Mutating a nanobody against a plasmid stabilization system protein

The target was a plasmid stabilization system protein from Lactobacillaceae.

Target sequence: MYEIRYSASFQRSLEKIISDWQLKLNLSTETIKRFVSSIYQSMEDLKRYPYLATDVAAIYGFNQPTYRVVIGSSYAFFYRVNEDKNRIEIGSLFNTNQMKVSF

Starting nanobody, numbered sequentially along the chain: QVQLVETGGGLVQPGGSLRLSCTASGFTFSDYAMNWVRQAPGKGLEWLSGISSRGSITYYADSVKGRFTISRDNAKNTLYLQMNSLQPDDTAVYFCAKGNKLGIVLPGDLDGLDYWGQGTQVTVSS

Here is the predicted structure of the unmutated complex.
Amino acid sequence: MYEIRYSASFQRSLEKIISDWQLKLNLSTETIKRFVSSIYQSMEDLKRYPYLATDVAAIYGFNQPTYRVVIGSSYAFFYRVNEDKNRIEIGSLFNTNQMKVSF
Amino acid sequence: QVQLVETGGGLVQPGGSLRLSCTASGFTFSDYAMNWVRQAPGKGLEWLSGISSRGSITYYADSVKGRFTISRDNAKNTLYLQMNSLQPDDTAVYFCAKGNKLGIVLPGDLDGLDYWGQGTQVTVSS
Repeated sequence: MYEIRYSASFQRSLEKIISDWQLKLNLSTETIKRFVSSIYQSMEDLKRYPYLATDVAAIYGFNQPTYRVVIGSSYAFFYRVNEDKNRIEIGSLFNTNQMKVSF
Repeated sequence: QVQLVETGGGLVQPGGSLRLSCTASGFTFSDYAMNWVRQAPGKGLEWLSGISSRGSITYYADSVKGRFTISRDNAKNTLYLQMNSLQPDDTAVYFCAKGNKLGIVLPGDLDGLDYWGQGTQVTVSS
């Protein structure tokens, strides 16, 4: 089973999204927990089936195999599989209207 | 395995200060958000404060905001709580608790705290 590695960029982008929801939009912790649960479920699925998603490198112009996961209706992250280290490397989380990729 | 050890509790007079420390082992400390929770005698658990994995964002319960400061030193695997202007109703057992692997804080959420320390007693009395 693969290990999940969250990039610093993923953690920063998620932190900003969550803090904006809590502080600016006053969303309930319960609503935010449902979004967080979707992230956790995606990671469990990736540990078991890292290649079920389509390689989107050509579509987005990446220079290595790269996969995309949608979270909710408006957010996504890219990931890459490091076979040498048996790891799934998670890139930044972004709103699909405002893509910013970092690993 | 995961271990969290709180230190720095004790007896202090009203208006006094204490600094709690929590030393972590058995996991990659810098990947996880961390939290402080307390339990006063005869009462339920009260979430007090959380800090993101990188230390960039902190949150506080209204009951301690302005008096308590959470911080972390990821190089030393240590979480801190600076407590100022202590009052008798701050008397409690104080726990540090390991947050989530995403590195974010969910203020007030106790369900996501999967490992807790043994706690350290803080007593505020004259």

All structures and binding outcomes described here were predicted by computation, and none was measured.

1. The first candidate changed K to Y at position 101, in the nanobody's CDR3, where the lysine lay against target Y6. The mutation was expected to leave binding about as it was, and the starting design was retained. The tyrosine touched both Y6 and Y40 of the target, but binder D31 lost its backbone hydrogen bond to target Q11, and binder I104 lost contact with target E15. The gain and the losses may have cancelled.

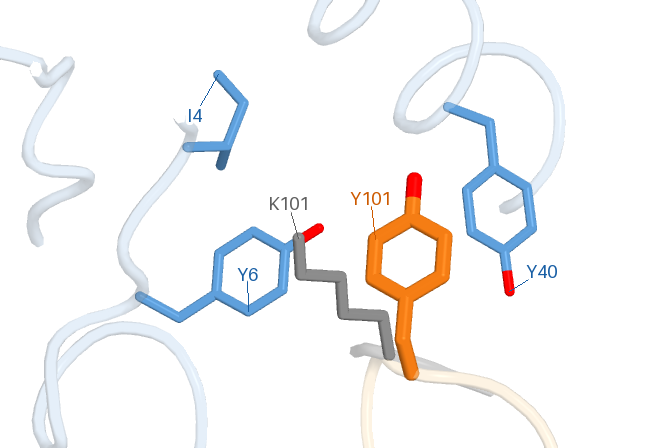
K to Y at position 101, with the old side chain in gray, the new one in orange, and target I4, Y6 and Y40 in blue. Only one of the repeated predictions is pictured each time, with dashes for its possible hydrogen bonds; some don't hold up in repeat predictions, and the text doesn't count them.

2. P to A at position 107 replaced a CDR3 proline that rested on target Q22 and made a backbone hydrogen bond to target T29. In the predictions, this appeared to boost binding greatly, and the candidate became the best design so far. A107 kept the bond to T29 and added a backbone hydrogen bond to Q22. Proline has no amide hydrogen and restricts the main chain, so alanine may have let the loop meet Q22 more favorably. Elsewhere, binder R54 gained a salt bridge to target E15 and lost a close like-charge approach to target R12, and binder Y59 reached target S19. Binder D31 and K101 gave up their contacts with target Q11 and Y6, respectively. A107 was carried forward.

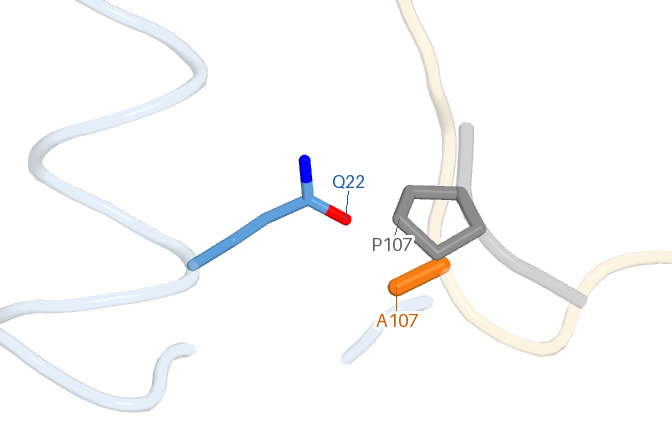
P to A at position 107, beside target Q22.

3. Y to G at position 59 removed a CDR2 side chain that lay across target S19, Q22 and L23 and hydrogen-bonded to Q22. The variant looked like a far worse predicted binder than the best design so far and was dropped. It could not be placed reliably on the target, so there were no new contacts to read. Glycine offers neither the ring's surface nor its hydroxyl, and that loss was the likely cause.

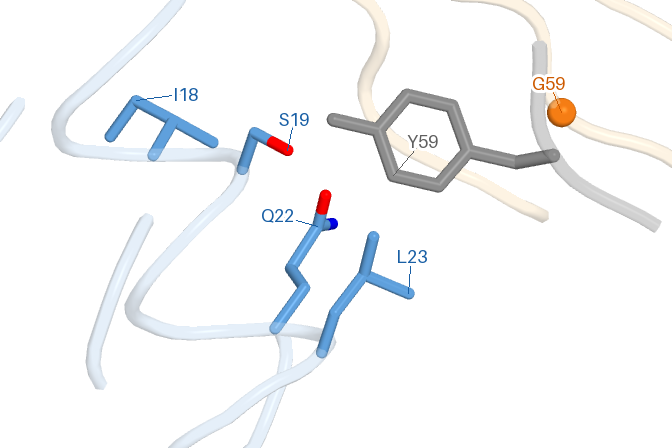
Y to G at position 59, with target I18, S19, Q22 and L23.

4. Y to K at position 59 put a long, charged side chain in place of the same ring on target S19, Q22 and L23. The bottom line was much poorer predicted binding, so the tyrosine stayed. K59 formed a salt bridge with target E15, while binder R54 lost its own, and binder V105 and A107 lost their backbone hydrogen bonds to target Q22. New contacts from binder R54 to target A8 and from binder K101 to target Y40 did not compensate. The tyrosine may have helped hold Q22 where CDR3 could reach it.

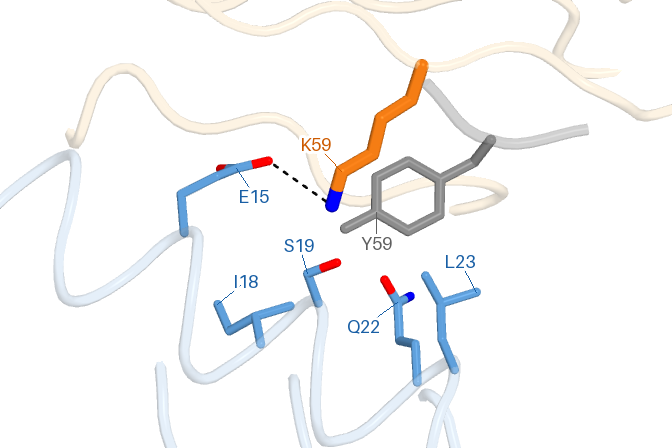
Y to K at position 59, with target E15, S19, Q22 and L23.

5. S to K at position 52 altered a CDR2 serine that sat against target E15 and hydrogen-bonded to it. The mutation was expected to weaken binding severely and was not kept. No dependable model of the complex emerged. Although lysine complements a glutamate in charge, the short serine already reached E15, and there was probably too little room for so long a replacement.

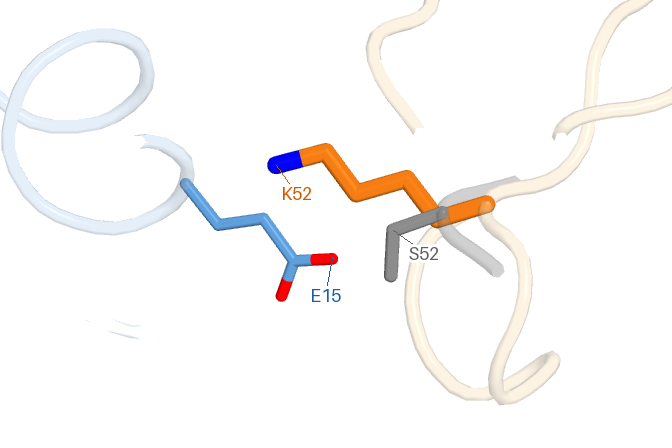
S to K at position 52, beside target E15.

6. Y to T at position 59 exchanged the tyrosine on target S19, Q22 and L23 for a smaller residue that also carries a hydroxyl. As computed, this appeared to compromise binding badly, and it was discarded. The nanobody's position on the target became uncertain. Threonine holds its hydroxyl close to the backbone, so together with glycine and lysine it suggested that the site needed the reach and broad face of the aromatic side chain.

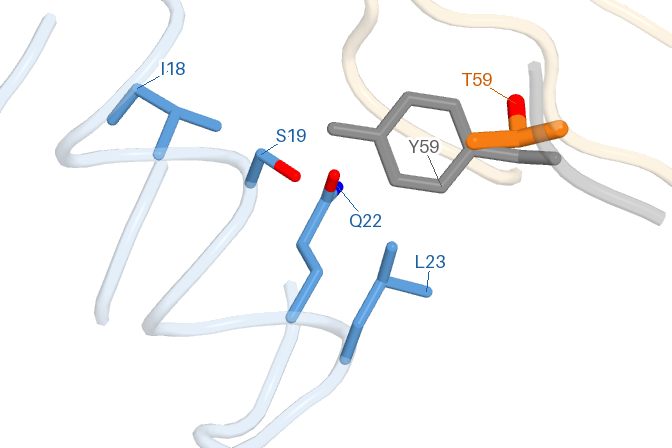
Y to T at position 59, with target I18, S19, Q22 and L23.

7. D to E at position 109 lengthened a CDR3 aspartate that touched target K33 and formed a salt bridge with it. In the models, the variant looked like neither a better nor a worse binder than the best design so far, and D109 remained. The glutamate preserved the salt bridge while shifting its packing to target T29. The flexible lysine could presumably pair with an acid of either length.

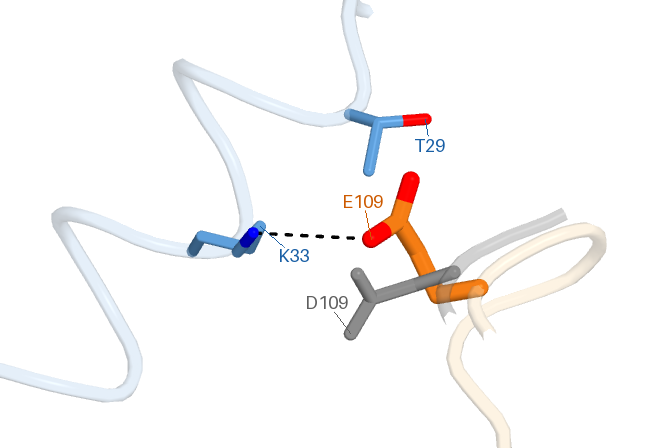
D to E at position 109, with target T29 and K33.

8. L to V at position 102 shortened a CDR3 leucine nestled among target Y6, L14 and Y40. The prediction came down to poorer binding, and the leucine was kept. Valine touched target Y6 and Q11 but no longer L14 or Y40. Binder K101 picked up target Y40 and binder I104 picked up target V36, but these apparently could not replace the leucine's deeper reach into the hydrophobic patch.

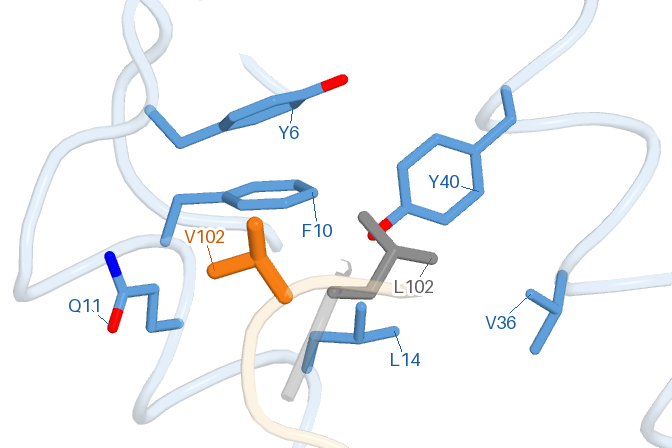
L to V at position 102, among target Y6, F10, Q11, L14, V36 and Y40.

9. R to L at position 54 replaced a CDR2 arginine that lay along target R12 and made a salt bridge with target E15. This was expected to leave binding essentially unchanged, and it was not adopted. The leucine only grazed those two residues. The salt bridge may have been worth little overall, since it also brought a positive charge into the neighborhood of target R12.

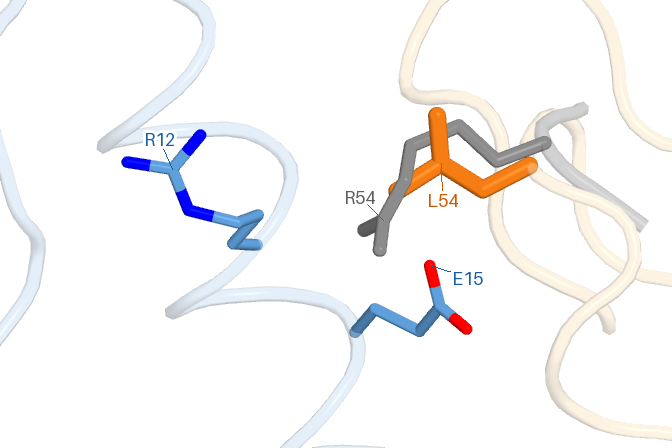
R to L at position 54, with target R12 and E15.

10. L to D at position 102 put a carboxylate where the leucine met target Y6, L14 and Y40. By the calculations, binding appeared to suffer heavily, and the mutation was rejected. The modelling gave no trustworthy arrangement of the two proteins. Burying a charge among hydrophobic side chains is costly, which would explain why aspartate fared worse here than the short but nonpolar valine.

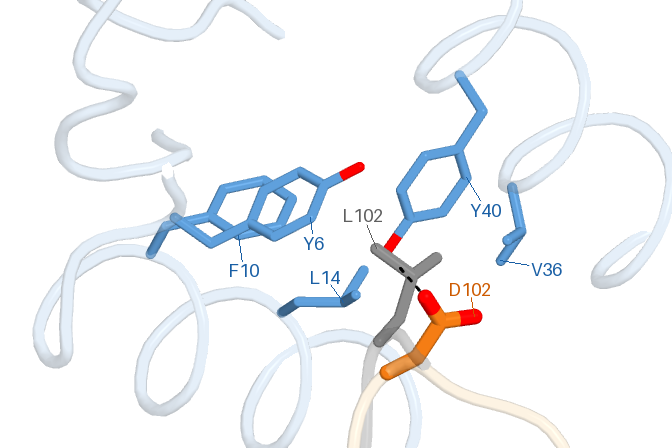
L to D at position 102, among target Y6, F10, L14, V36 and Y40.

11. V to S at position 105 changed a CDR3 residue whose contact with the target was a backbone hydrogen bond to Q22. The variant looked, in prediction, like a much weaker binder than the best design so far and was set aside. It had no well-defined placement on the target. The contacts did not explain this, because serine has the same backbone groups. Possibly the branched valine helped the loop keep its shape.

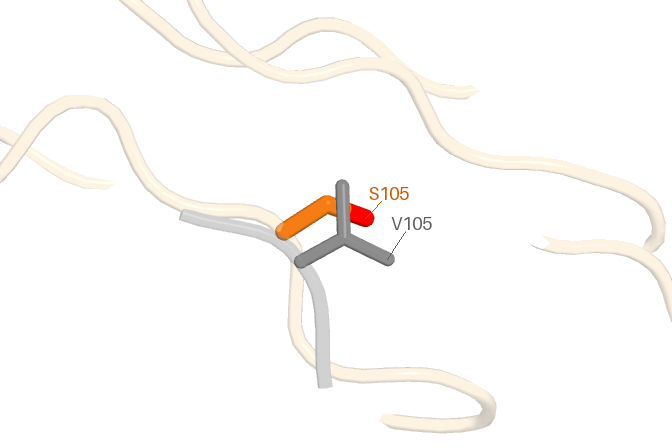
V to S at position 105, with no target residue near enough to be drawn.

12. L to T at position 106 made a CDR3 side chain that leaned on target I32 shorter and more polar. The upshot was far poorer predicted binding, and the leucine stayed. The complex was too uncertain for contacts to be assigned. Threonine probably offered too little reach and nonpolar surface to cover the target's isoleucine.

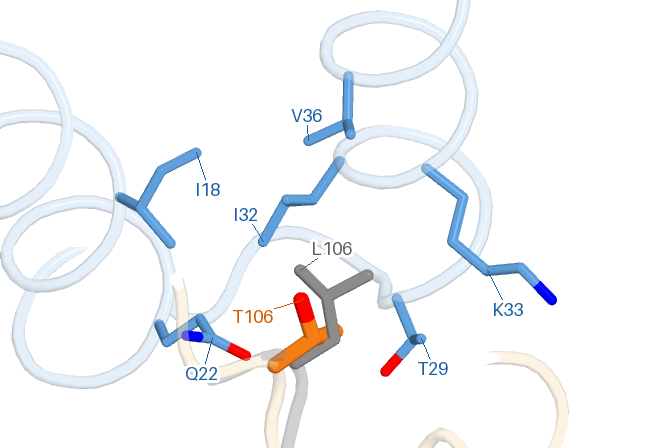
L to T at position 106, laid onto the earlier design's pose, with target I18, Q22, T29, I32, K33 and V36.

13. L to G at position 106 took away the whole side chain that contacted target I32. This was expected to weaken binding sharply and was not carried forward. Again, no convincing bound structure was found. Glycine may have loosened the loop, but the simplest reading of both replacements was that the position needed a sizeable hydrophobic residue.

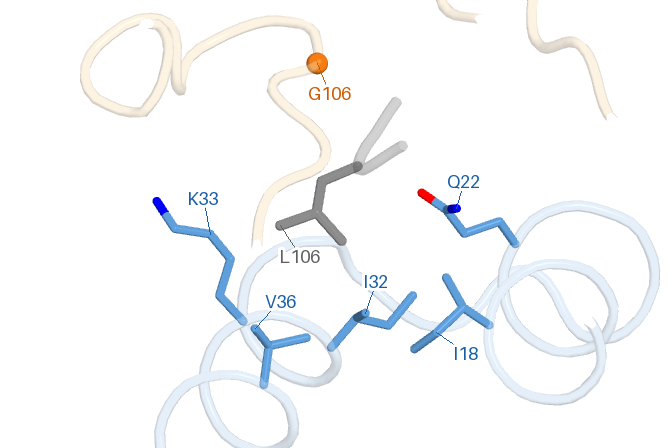
L to G at position 106, laid onto the earlier design's pose, with target I18, Q22, I32, K33 and V36.

14. D to G at position 111 removed a CDR3 aspartate that formed a salt bridge with target K33. In the predictions, the mutation appeared neutral, and D111 was left in place. Glycine made no consistent contact with the target. Binder D109 also paired with K33, so the aspartate at 111 may have been largely redundant.

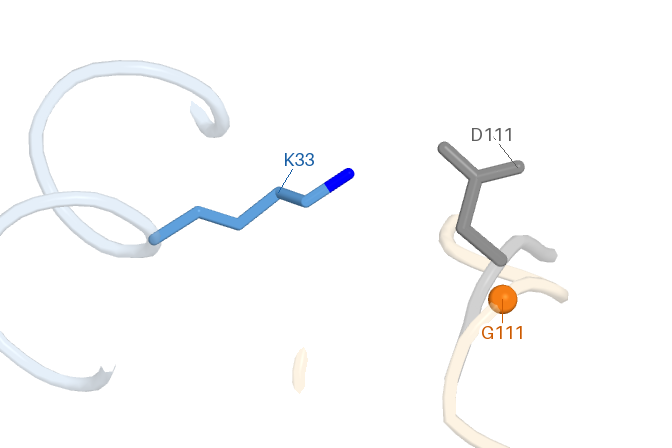
D to G at position 111, near target K33.

15. K to D at position 101 reversed the charge of a CDR3 lysine that, in the A107 background, only brushed target Y40. The variant looked like a better predicted binder than the best design so far and took its place, carrying D101 forward with A107. The aspartate made a hydrogen bond to target Y40. Tyrosine at this position had also removed the positive charge, without benefit, although in the starting background. That pointed to the new bond as the likelier cause, a carboxylate being a good acceptor for a tyrosine hydroxyl.

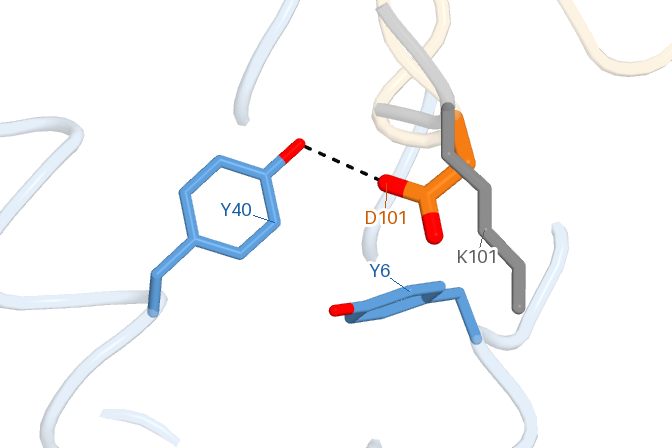
K to D at position 101, with target Y6 and Y40.

16. S to H at position 56 enlarged a CDR2 serine that hydrogen-bonded to target E15. On balance, predicted binding was unaffected, and the serine was retained. Histidine lost the bond and made only glancing contact with E15. That glutamate had other partners in binder S52 and R54, which perhaps made this bond dispensable.

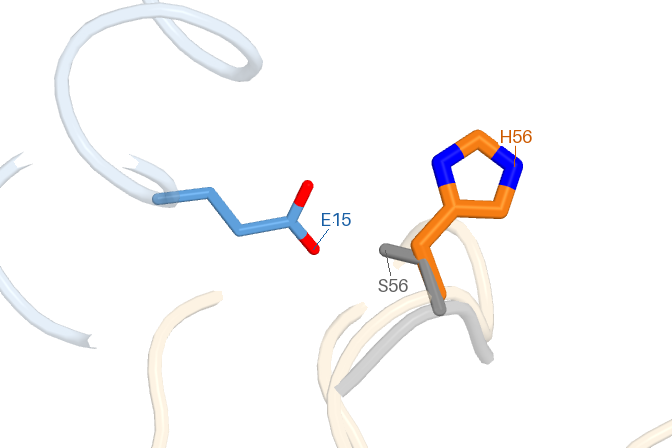
S to H at position 56, beside target E15.

17. Y to K at position 59 came up again, now with D101 present, and with the tyrosine still covering target S19, Q22 and L23 and hydrogen-bonding to Q22. The mutation was expected to weaken binding greatly and was dropped. This time the lysine hydrogen-bonded to Q22, but it did not reproduce the ring's packing. Binder I57 came away from target S19, binder I104 came away from target I18, and binder V105 lost its backbone bond to Q22. A hydrogen bond alone seemed insufficient, with the ring probably supporting contacts in both loops.

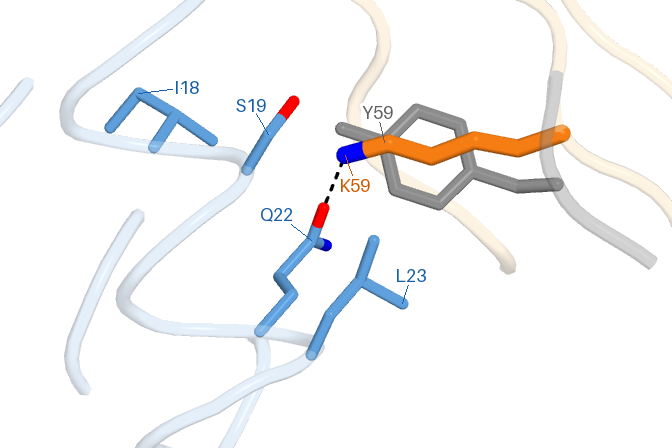
Y to K at position 59, with target I18, S19, Q22 and L23.

18. I to W at position 104 placed a large aromatic residue where the CDR3 isoleucine fitted against target L14, E15 and I18. As modelled, this appeared to compromise binding severely, and the isoleucine was kept. The variant could not be positioned on the target with any certainty. Tryptophan is also hydrophobic, so the likely trouble was its bulk and shape against the target helix.

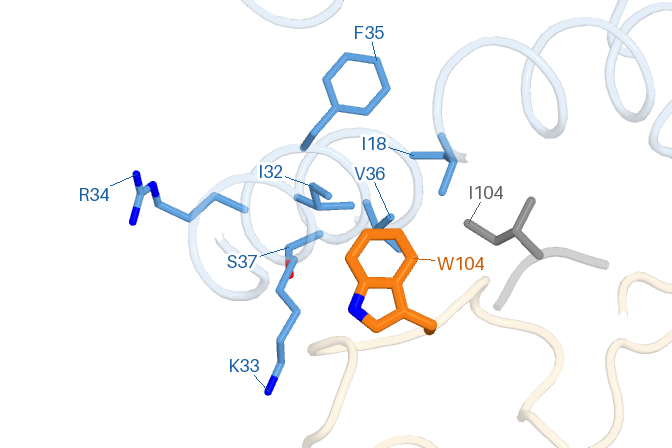
I to W at position 104, laid onto the earlier design's pose, with target I18 and I32 through S37.

The best design overall carried P to A at position 107 and K to D at position 101. It was predicted to bind far better than the starting nanobody, with moderate confidence in its modelled interface.

Final sequence: QVQLVETGGGLVQPGGSLRLSCTASGFTFSDYAMNWVRQAPGKGLEWLSGISSRGSITYYADSVKGRFTISRDNAKNTLYLQMNSLQPDDTAVYFCAKGNDLGIVLAGDLDGLDYWGQGTQVTVSS

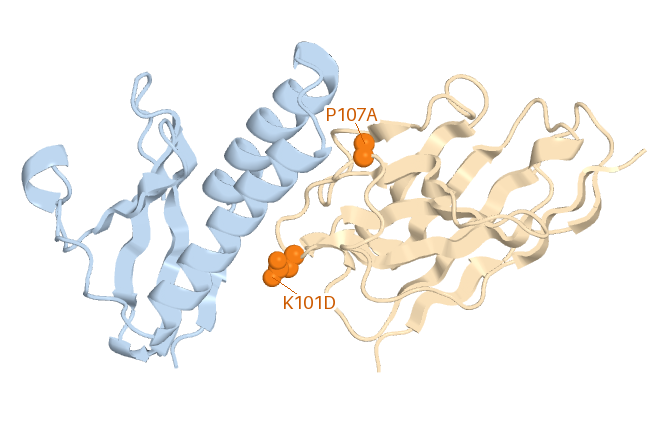
The whole final complex, with the target in pale blue, the nanobody in pale orange, and the side chains of binder D101 and A107 as orange spheres.

Against this target, the predictions favored aliphatic CDR3 side chains fitted to a mostly helical surface: binder L102 against target Y6, L14, I39 and Y40, binder I104 against target L14, E15 and I18, and binder L106 against target I32. Around target Q22, they favored the ring of binder Y59, valine at 105, and alanine over proline at 107, the last two bonding through the backbone. They also preferred a small hydrogen-bonding residue at binder position 52, facing target E15, and an aspartate at 101, facing target Y40.

Binder positions 54, 56, 109 and 111 each tolerated the one replacement tried, without gain. The changes to avoid, by these predictions, were removing the ring at 59, putting shorter or polar residues at 102 or 106, substituting serine at 105, and placing much larger side chains at 52 or 104.